A binder for this site on a bacterial DUF302 domain-containing protein has to satisfy several kinds of chemistry at once. The target offers a strand with backbone groups available for hydrogen bonding, a loop carrying an acidic side chain, and a helical surface that mixes alanine and leucine with polar residues. Covering these groups displaces water, and the binder must repay that cost with contacts of its own.

Target sequence: MSQTDPAYGYTTHLPGIPFAEARTRVTDALKAQGFGVLTEIDVTATLKAKLDKDFRQYVILGACNPALAFKALSAELGIGLMLPCNVCVWEEEGGSVVSIVKPSAMFQVVQSEALDEVMRDADARLQQALTQVAAR

Starting nanobody (VHH): QLQLVESGGGLVQPGGSLRLSCEASGSGFSIEAMAWYRQAPGKQRELVAWISTDGITEYADSVKGRFTISRDNAKNTVYLQMNSLRPEDTAIYYCAALAWKGNTLDLHWGKGTPVTVSS

Co-folded model of the target and the binder:
């Protein structure tokens, strides 16, 4: 039994889809939902450069919806420790995987209606982005 | 495991009609959308029609005005009404369902039902 899909993320498997295409799909899907990619960690290159270890193609994208981030930070400055929304793309045998962090896993116990609203809005948008990635 | 069972395919003359059905079954799945794809010999599989649980539809340009996708959410069943059929509609038609199981969203496929449009 494989337990590769994280409980703290929404995940889709894309058989036959190369890593570069999967990355483009998720970037486009995130943009359609108002999330721009602000940061990128090329895990493959980093592990090779720092440890001389070979690793599958793997990238961590930091996705941000500025309006939602403004609301969250305005309600709680410390929430920045949990931002931006991480999106992972990695190569698997015969295809690719896209996994997007669940907002509930990002946020601590909600202290205000504003944080709860941000969580629900981000959750819906990120699920819709993943739907767009998986549909085609 | 989500299972998709297609029916309604067959041989039909140009200008004729067929109605395809597909029933999805499996515990633990939440269906986000259902769709029909087709694959003609020597060609890549292509989307024909898509319908979300909210009833939002999308069609390939080649079938607009001739095909209608619909669903019965209570039965997890999707239909494709195919009118004014042409020889180029000849293909194996695959039912697909985009479904959540837990936090994983994947596209699931039926085995396909052949449609032949020929004089």
């Amino acid at each position: 039994m494989s337990q590769t899909d994280p409980a703290y993320g929404y995940t889709t498997h894309l058989p036959g889809i190369p890593f570069a295409e999967a990355r483009t799909r998720v970037t486009d899907a995130l943009k359609a939902q108002g999330f721009g990619v602000l940061t990128e960690i090329d895990v493959t290159a980093t592990l090779k450069a720092k440890l001389d270890k070979d690793f599958r193609q793997y990238v961590i994208l930091g996705a941000c919806n500025p309006a939602l981030a403004f609301k969250a930070l305005s309600a709680e400055l410390g929430i920045g420790l949990m931002l931006p929304c991480n999106v992972c793309v990695w190569e698997e045998e015969g295809g690719s995987v896209v996994s997007i962090v669940k907002p509930s896993a990002m946020f601590q116990v909600v202290q205000s209606e504003a944080l709860d609203e941000v969580m629900r809005d981000a959750d819906a948008r990120l699920q819709q982005a993943l739907t767009q990635v998986a549909a085609r | 495991q989500l299972q998709l069972v297609e029916s309604g395919g067959g041989l039909v003359q140009p200008g004729g009609s067929l109605r395809l059905s597909c029933e999805a079954s499996g515990s633990g799945f939440s269906i986000e959308a259902m769709a029909w794809y087709r694959q003609a010999p020597g060609k890549q599989r292509e989307l024909v029609a898509w319908i979300s649980t909210d009833g939002i539809t999308e069609y390939a340009d080649s079938v607009k005005g001739r095909f209608t996708i619909s669903r019965d959410n209570a039965k997890n069943t999707v239909y494709l009404q195919m009118n004014s059929l042409r020889p180029e509609d000849t293909a194996i038609y695959y039912c697909a369902a985009l479904a959540w199981k837990g936090n994983t969203l994947d596209l699931h496929w039926g085995k396909g039902t052949p449609v032949t449009v020929s004089s």

All structures and outcomes here are a structural model's predictions, plausible but untested by experiment. Residues are numbered sequentially along each chain, not by an antibody scheme, and belong to the binder unless marked as the target's. Each candidate is compared with its parent, the best design so far.

## Glutamine at 104

Thr104 in CDR3 hydrogen-bonds to target Asp5. What is the expected binding outcome of p.Thr104Gln?

Probably diminished binding. Glutamine rests against target Asp5 without the hydrogen bond, and Asp106 loses its bond to the backbone of target His13. The longer side chain seems unable to put a donor where threonine holds its hydroxyl.

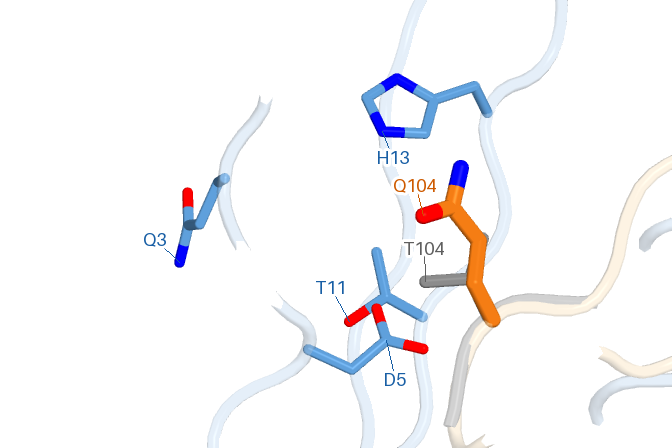
The p.Thr104Gln substitution, with the old side chain gray, the new one orange, and target Gln3, Asp5, Thr11 and His13 blue. In every panel, a dashed line is a polar contact in that particular model; the discussion ignores those that don't recur across predictions.

## Leucine at 103

Asn103 in CDR3 hydrogen-bonds to target Lys102 and the backbones of target Ala7 and Thr11, while lying against target Tyr10 and Lys102. Should p.Asn103Leu go into the affinity-maturation round?

No; it is predicted to undermine binding severely. No reliable bound arrangement emerges. Leucine is close to asparagine in size, so the missing side-chain hydrogen bonding is the likely problem.

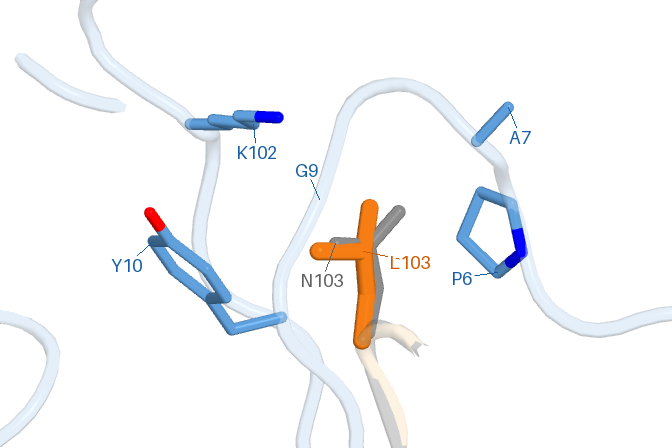
The p.Asn103Leu substitution with target Pro6, Ala7, Tyr10 and Lys102.

## Aspartate at 105

The backbone of Leu105 in CDR3 hydrogen-bonds to target Thr11 and Thr12, and the residue nestles against target Leu130, Thr131 and Ala134. Hypothetically, would p.Leu105Asp make binding worse or better?

Much worse, by prediction, and the binder can no longer be placed with confidence. Burying a carboxylate against this largely nonpolar patch probably strips away its water with little in return.

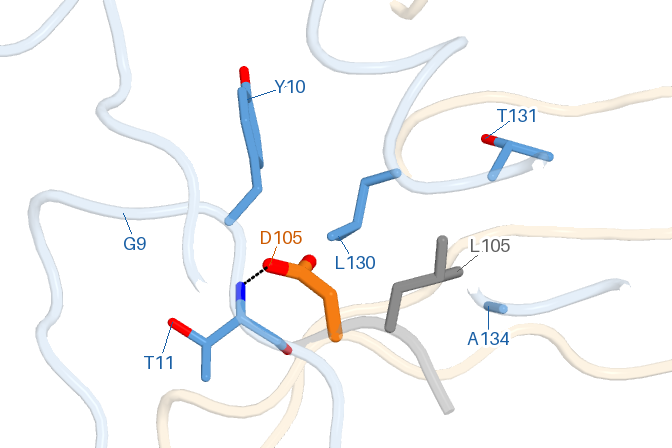
The p.Leu105Asp substitution with target Tyr10, Thr11, Leu130, Thr131 and Ala134.

## Serine at 103, tyrosine at 106

Asn103 engages target Ala7, Tyr10, Thr11 and Lys102, while Asp106, also in CDR3, touches target His13 and bonds to its backbone. Is p.Asn103Ser with p.Asp106Tyr an improvement over the parent?

No, it is a predicted step backward. Serine keeps the bonds to target Thr11 and Lys102 but loses the other contacts, and tyrosine leaves target His13 to graze target Asp5. Either substitution could be responsible.

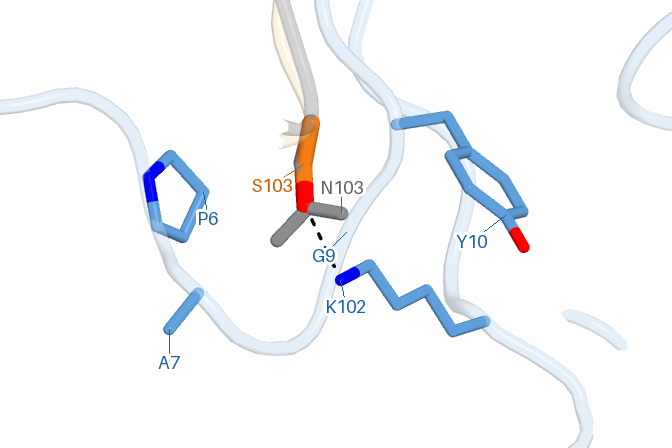
The p.Asn103Ser substitution with target Pro6, Ala7, Tyr10 and Lys102.

## Glycine at 100

Trp100 in CDR3 lies against target Tyr10, Gln127 and Leu130. After p.Trp100Gly, how well does the nanobody bind?

Better than before, the model predicts, and this candidate becomes the parent. Glycine makes no lasting target contact, but the binder shifts, bringing Trp50 in CDR2 against target Ala124, Gln127 and Gln128. Leu98 in CDR3 gives up target Ala134, and Asn103 loses its bond to target Ala7 and its contact with target Tyr10. Removing the bulky ring, or loosening the loop, may let the nanobody settle better on the helix.

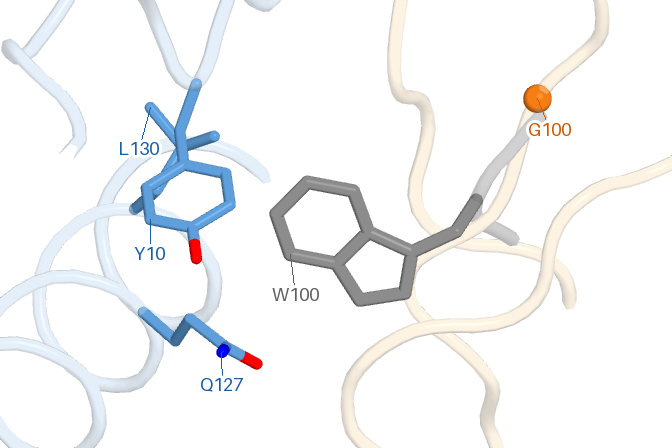
The p.Trp100Gly substitution with target Tyr10, Gln127 and Leu130.

## Lysine at 58, phenylalanine at 105

Glu58 in CDR2 touches target Gln128. Leu105 now sits against target Tyr10 and Leu130, its backbone still bonded to the strand. What is the expected outcome of p.Glu58Lys with p.Leu105Phe?

Probably improved binding, and both are carried forward. Lysine still touches target Gln128. Phenylalanine keeps leucine's contacts and adds target Lys102, while Leu98 gains target Gln127. The ring may fill the space between strand and helix more fully, but its effect cannot be separated from the charge reversal at 58.

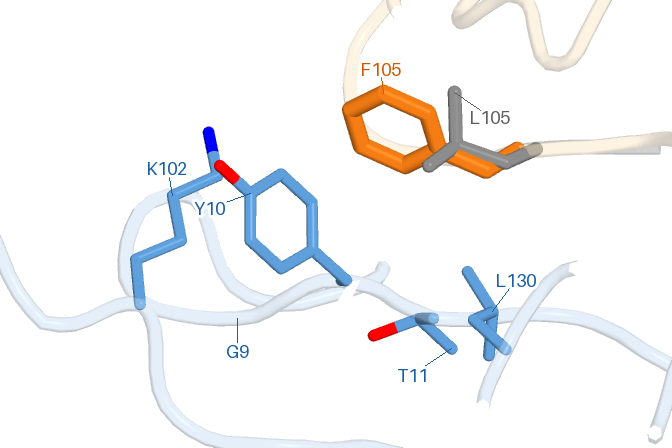
The p.Leu105Phe substitution with target Tyr10, Thr11, Lys102 and Leu130.

## Aspartate at 103

In this parent, Asn103 lies along target Asp5, Pro6 and Ala7 and hydrogen-bonds to the backbone of that aspartate. Should p.Asn103Asp go into the maturation round?

No; it seems to weaken modelled binding. Aspartate keeps the packing but loses the bond. Phe105 also parts from target Leu130, although Trp50 gains a bond to target Gln128. The carboxylate probably suffers because it lacks the amide's donor and sits beside another negative charge.

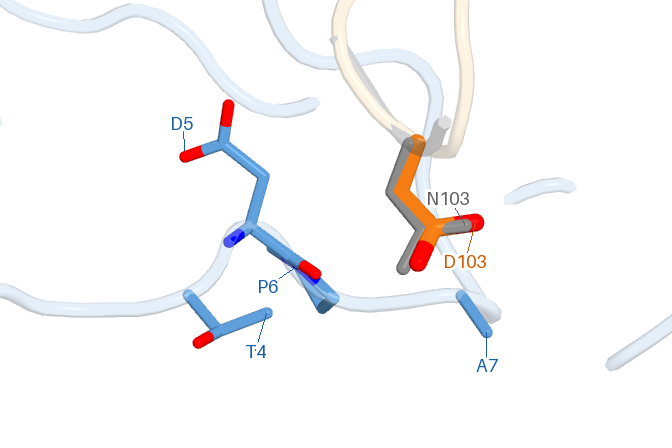
The p.Asn103Asp substitution with target Thr4, Asp5, Pro6 and Ala7.

## Isoleucine at 54

Asp54 in CDR2 only brushes target Arg120. Would p.Asp54Ile make binding worse or better?

Neither, by prediction, so the parent stays. Isoleucine leans against target Arg120, but this apparently peripheral contact may be worth too little to matter.

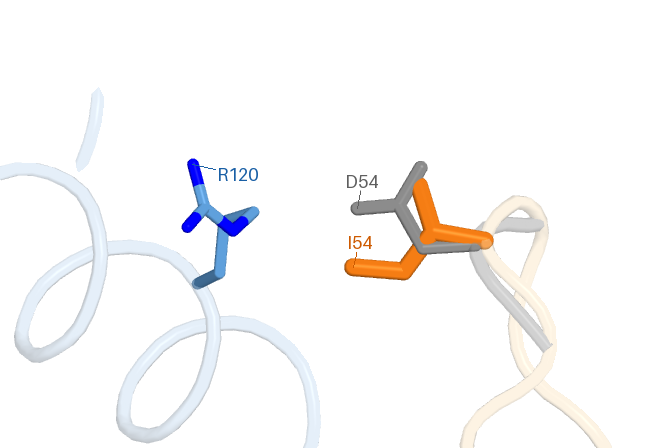
The p.Asp54Ile substitution with target Arg120.

## Tyrosine at 104

Thr104 still hydrogen-bonds to target Asp5. Is p.Thr104Tyr an improvement over the parent?

No, it is a large predicted step backward. Tyrosine loses that bond and lies against target Thr12 and His13, while Phe105 loses target Leu130. As with glutamine, a larger polar side chain seems a poor replacement for a hydroxyl held close to the backbone.

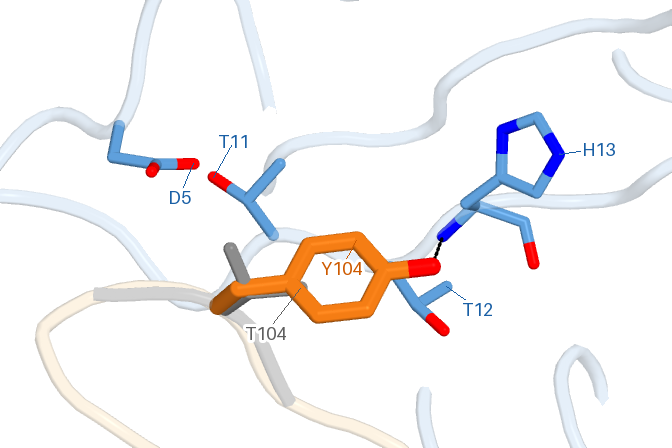
The p.Thr104Tyr substitution with target Asp5, Thr11, Thr12 and His13.

## Tyrosine at 50

Trp50 spans target Ala124, Gln127, Gln128 and Thr131, hydrogen-bonding to the last. After p.Trp50Tyr, how well does the nanobody bind?

It is expected to bind far less well. Tyrosine hydrogen-bonds to the target backbone at Ala124 and Gln128, but packs only against the latter. Ser52 gains target Ala124, and Phe105 loses target Leu130. The new bonds apparently cannot replace the indole's broad coverage of the helix.

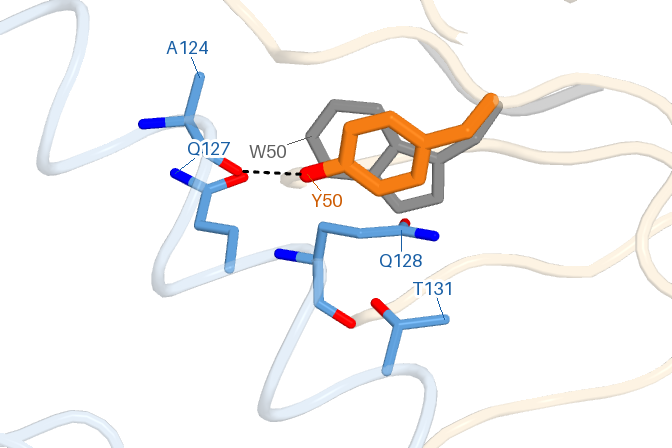
The p.Trp50Tyr substitution with target Ala124, Gln127, Gln128 and Thr131.

## Tryptophan at 107

Leu107 in CDR3 rests on target Thr131, Ala134 and Ala135. What is the expected binding outcome of p.Leu107Trp?

Probably greatly diminished binding. The model finds no dependable placement, so contacts cannot explain the result. A rigid indole may simply be too large for the space that leucine occupies.

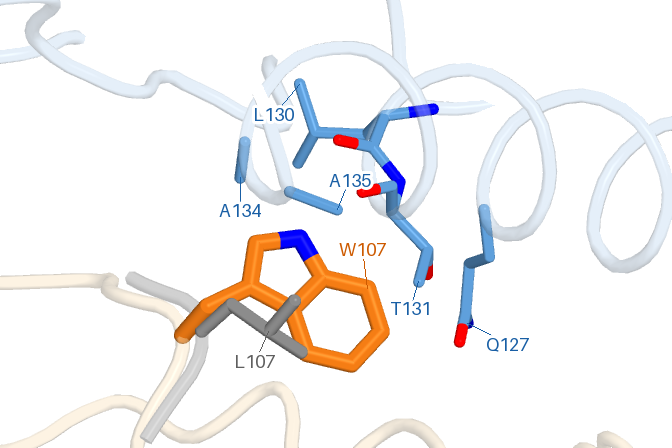
The p.Leu107Trp variant laid onto the parent's pose, with target Leu130, Thr131, Ala134 and Ala135.

## Tyrosine at 33

Ala33 in CDR1 hydrogen-bonds through its backbone to target Gln127. Should p.Ala33Tyr go into the maturation round?

No; predicted binding falls sharply. Tyrosine touches target Gln128, but the backbone bond disappears, and Trp50 loses its hold on target Gln127 and Thr131. Alanine's small size probably leaves room for the helix to approach Trp50.

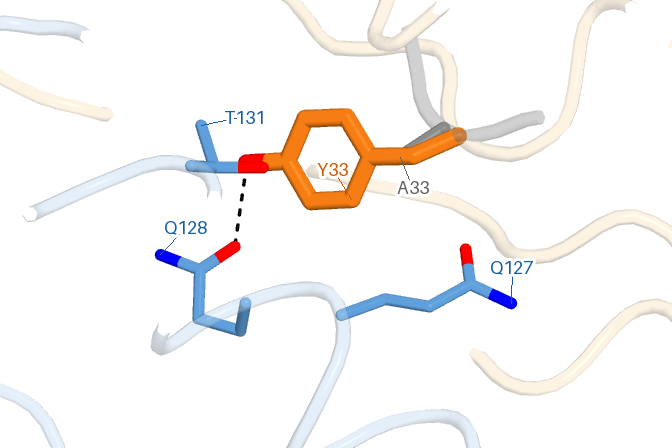
The p.Ala33Tyr substitution with target Gln127, Gln128 and Thr131.

## Leucine at 105, glutamine at 107

Phe105 sits against target Tyr10, Lys102 and Leu130, and Leu107 against target Thr131, Ala134 and Ala135. Would p.Phe105Leu with p.Leu107Gln make binding worse or better?

Far worse, in the model. Leu105 keeps the strand bonds but misses target Lys102, and Gln107 misses target Thr131. Lys58 and Leu98 lose target Gln128 and Gln127 respectively, although Trp50 gains a bond to target Gln128 and Ser52 reaches target Ala124. Reduced nonpolar packing is a plausible cause, but neither substitution is isolated.

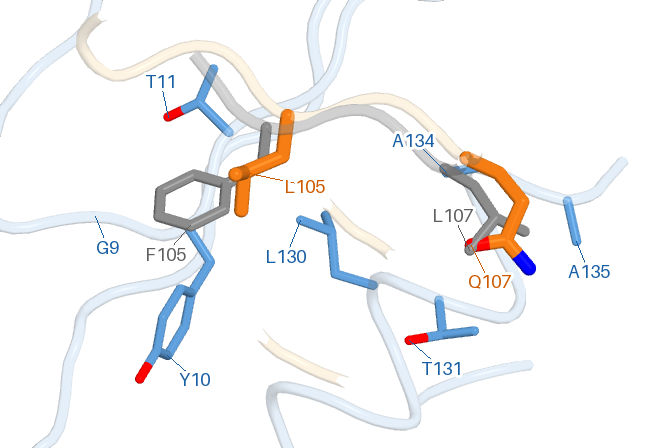
The p.Phe105Leu and p.Leu107Gln substitutions with target Tyr10, Leu130, Thr131, Ala134 and Ala135.

## Glycine at 54

Asp54 has only its glancing contact with target Arg120. Is p.Asp54Gly an improvement over the parent?

No, it is predicted to be on par, and is not kept. Glycine has no persistent contact with the target. Since aspartate, isoleucine and glycine fare alike, this side chain probably contributes little.

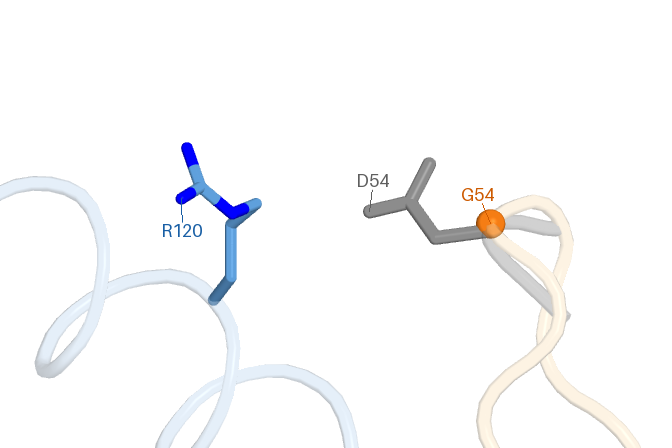
The p.Asp54Gly substitution with target Arg120.

## Serine at 103

Asn103 runs along target Asp5, Pro6 and Ala7, bonded to that loop's backbone. After p.Asn103Ser alone, how well does the nanobody bind?

Less well than before, by prediction. Serine keeps the bond and the contact with target Asp5 but loses target Pro6 and Ala7, and Phe105 loses target Leu130. Read alongside leucine and aspartate, this suggests that the position needs both a donor and asparagine's reach.

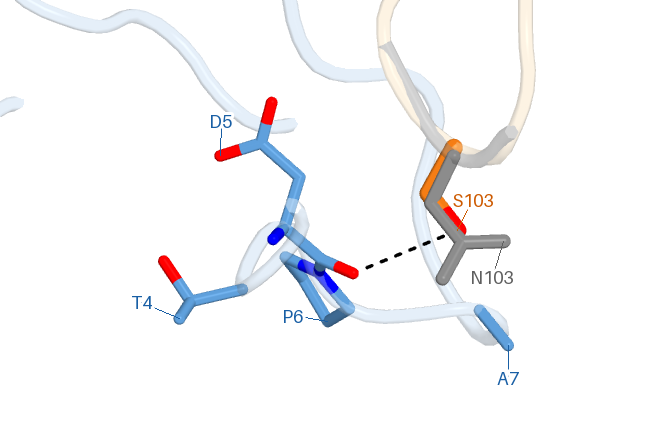
The p.Asn103Ser substitution with target Thr4, Asp5, Pro6 and Ala7.

## Leucine at 56, glycine at 106

Ile56 in CDR2 contacts target Ala124, while Asp106 now only skims target Thr12 and His13. What is the expected outcome of p.Ile56Leu with p.Asp106Gly?

Probably diminished binding. Leucine still meets target Ala124, and glycine grazes target Thr12. Trp50 gains a bond to target Gln128, but Phe105 loses target Leu130. The local contacts explain little; glycine may loosen CDR3 beside Phe105, though the altered branching at 56 could also matter.

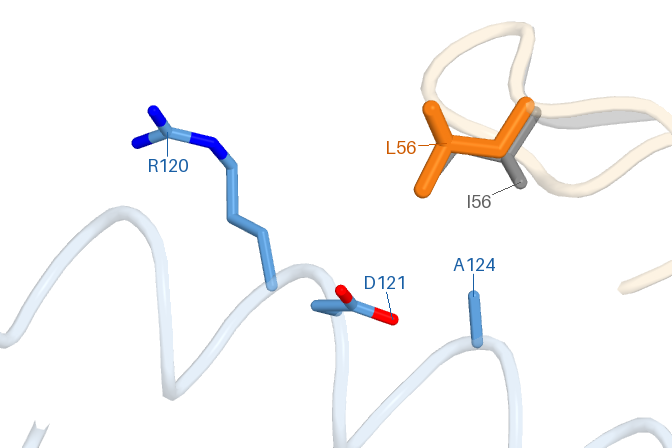
The p.Ile56Leu substitution with target Arg120, Asp121 and Ala124.

## What the target wants

The best design carries p.Glu58Lys, p.Trp100Gly and p.Leu105Phe. It is predicted to bind far better than the starting nanobody, and its interface is modelled with confidence.

Final sequence: QLQLVESGGGLVQPGGSLRLSCEASGSGFSIEAMAWYRQAPGKQRELVAWISTDGITKYADSVKGRFTISRDNAKNTVYLQMNSLRPEDTAIYYCAALAGKGNTFDLHWGKGTPVTVSS

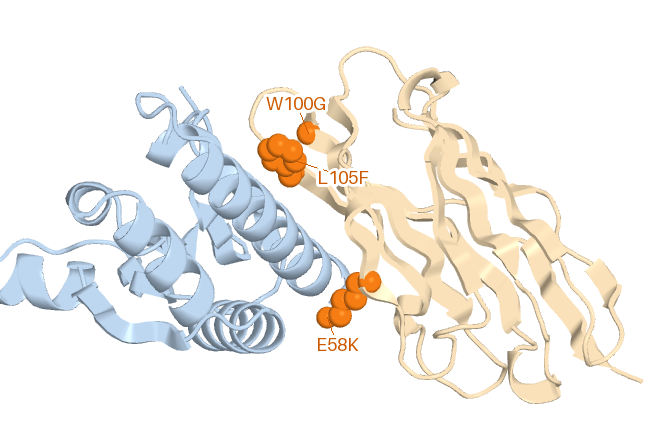
The final complex, with the target pale blue, the binder pale orange, and side chains that differ from the start as orange spheres.

On the target's helix, the predictions favor a broad tryptophan at binder position 50 and a medium-sized nonpolar residue at 107, with alanine at 33 and glycine at 100 apparently allowing a close fit. Glu32, Ile56, Leu98 and framework Trp109 add further helix contacts. At 105 they favor a hydrophobic side chain bridging strand and helix while its backbone bonds to target Thr11 and Thr12; phenylalanine, introduced together with Lys58, fares best. Against the target's Asp5 loop they favor compact hydrogen-bond donors, Asn103 and Thr104. Position 54 appears tolerant.

The predictions argue against extra bulk at 33, 100, 104 or 107, a smaller ring at 50, a negative charge at 105, and loss of the amide at 103. The contact between Phe105 and target Leu130 also looks worth protecting, since it repeatedly disappears in candidates with weaker predicted binding, even when they gain a hydrogen bond elsewhere.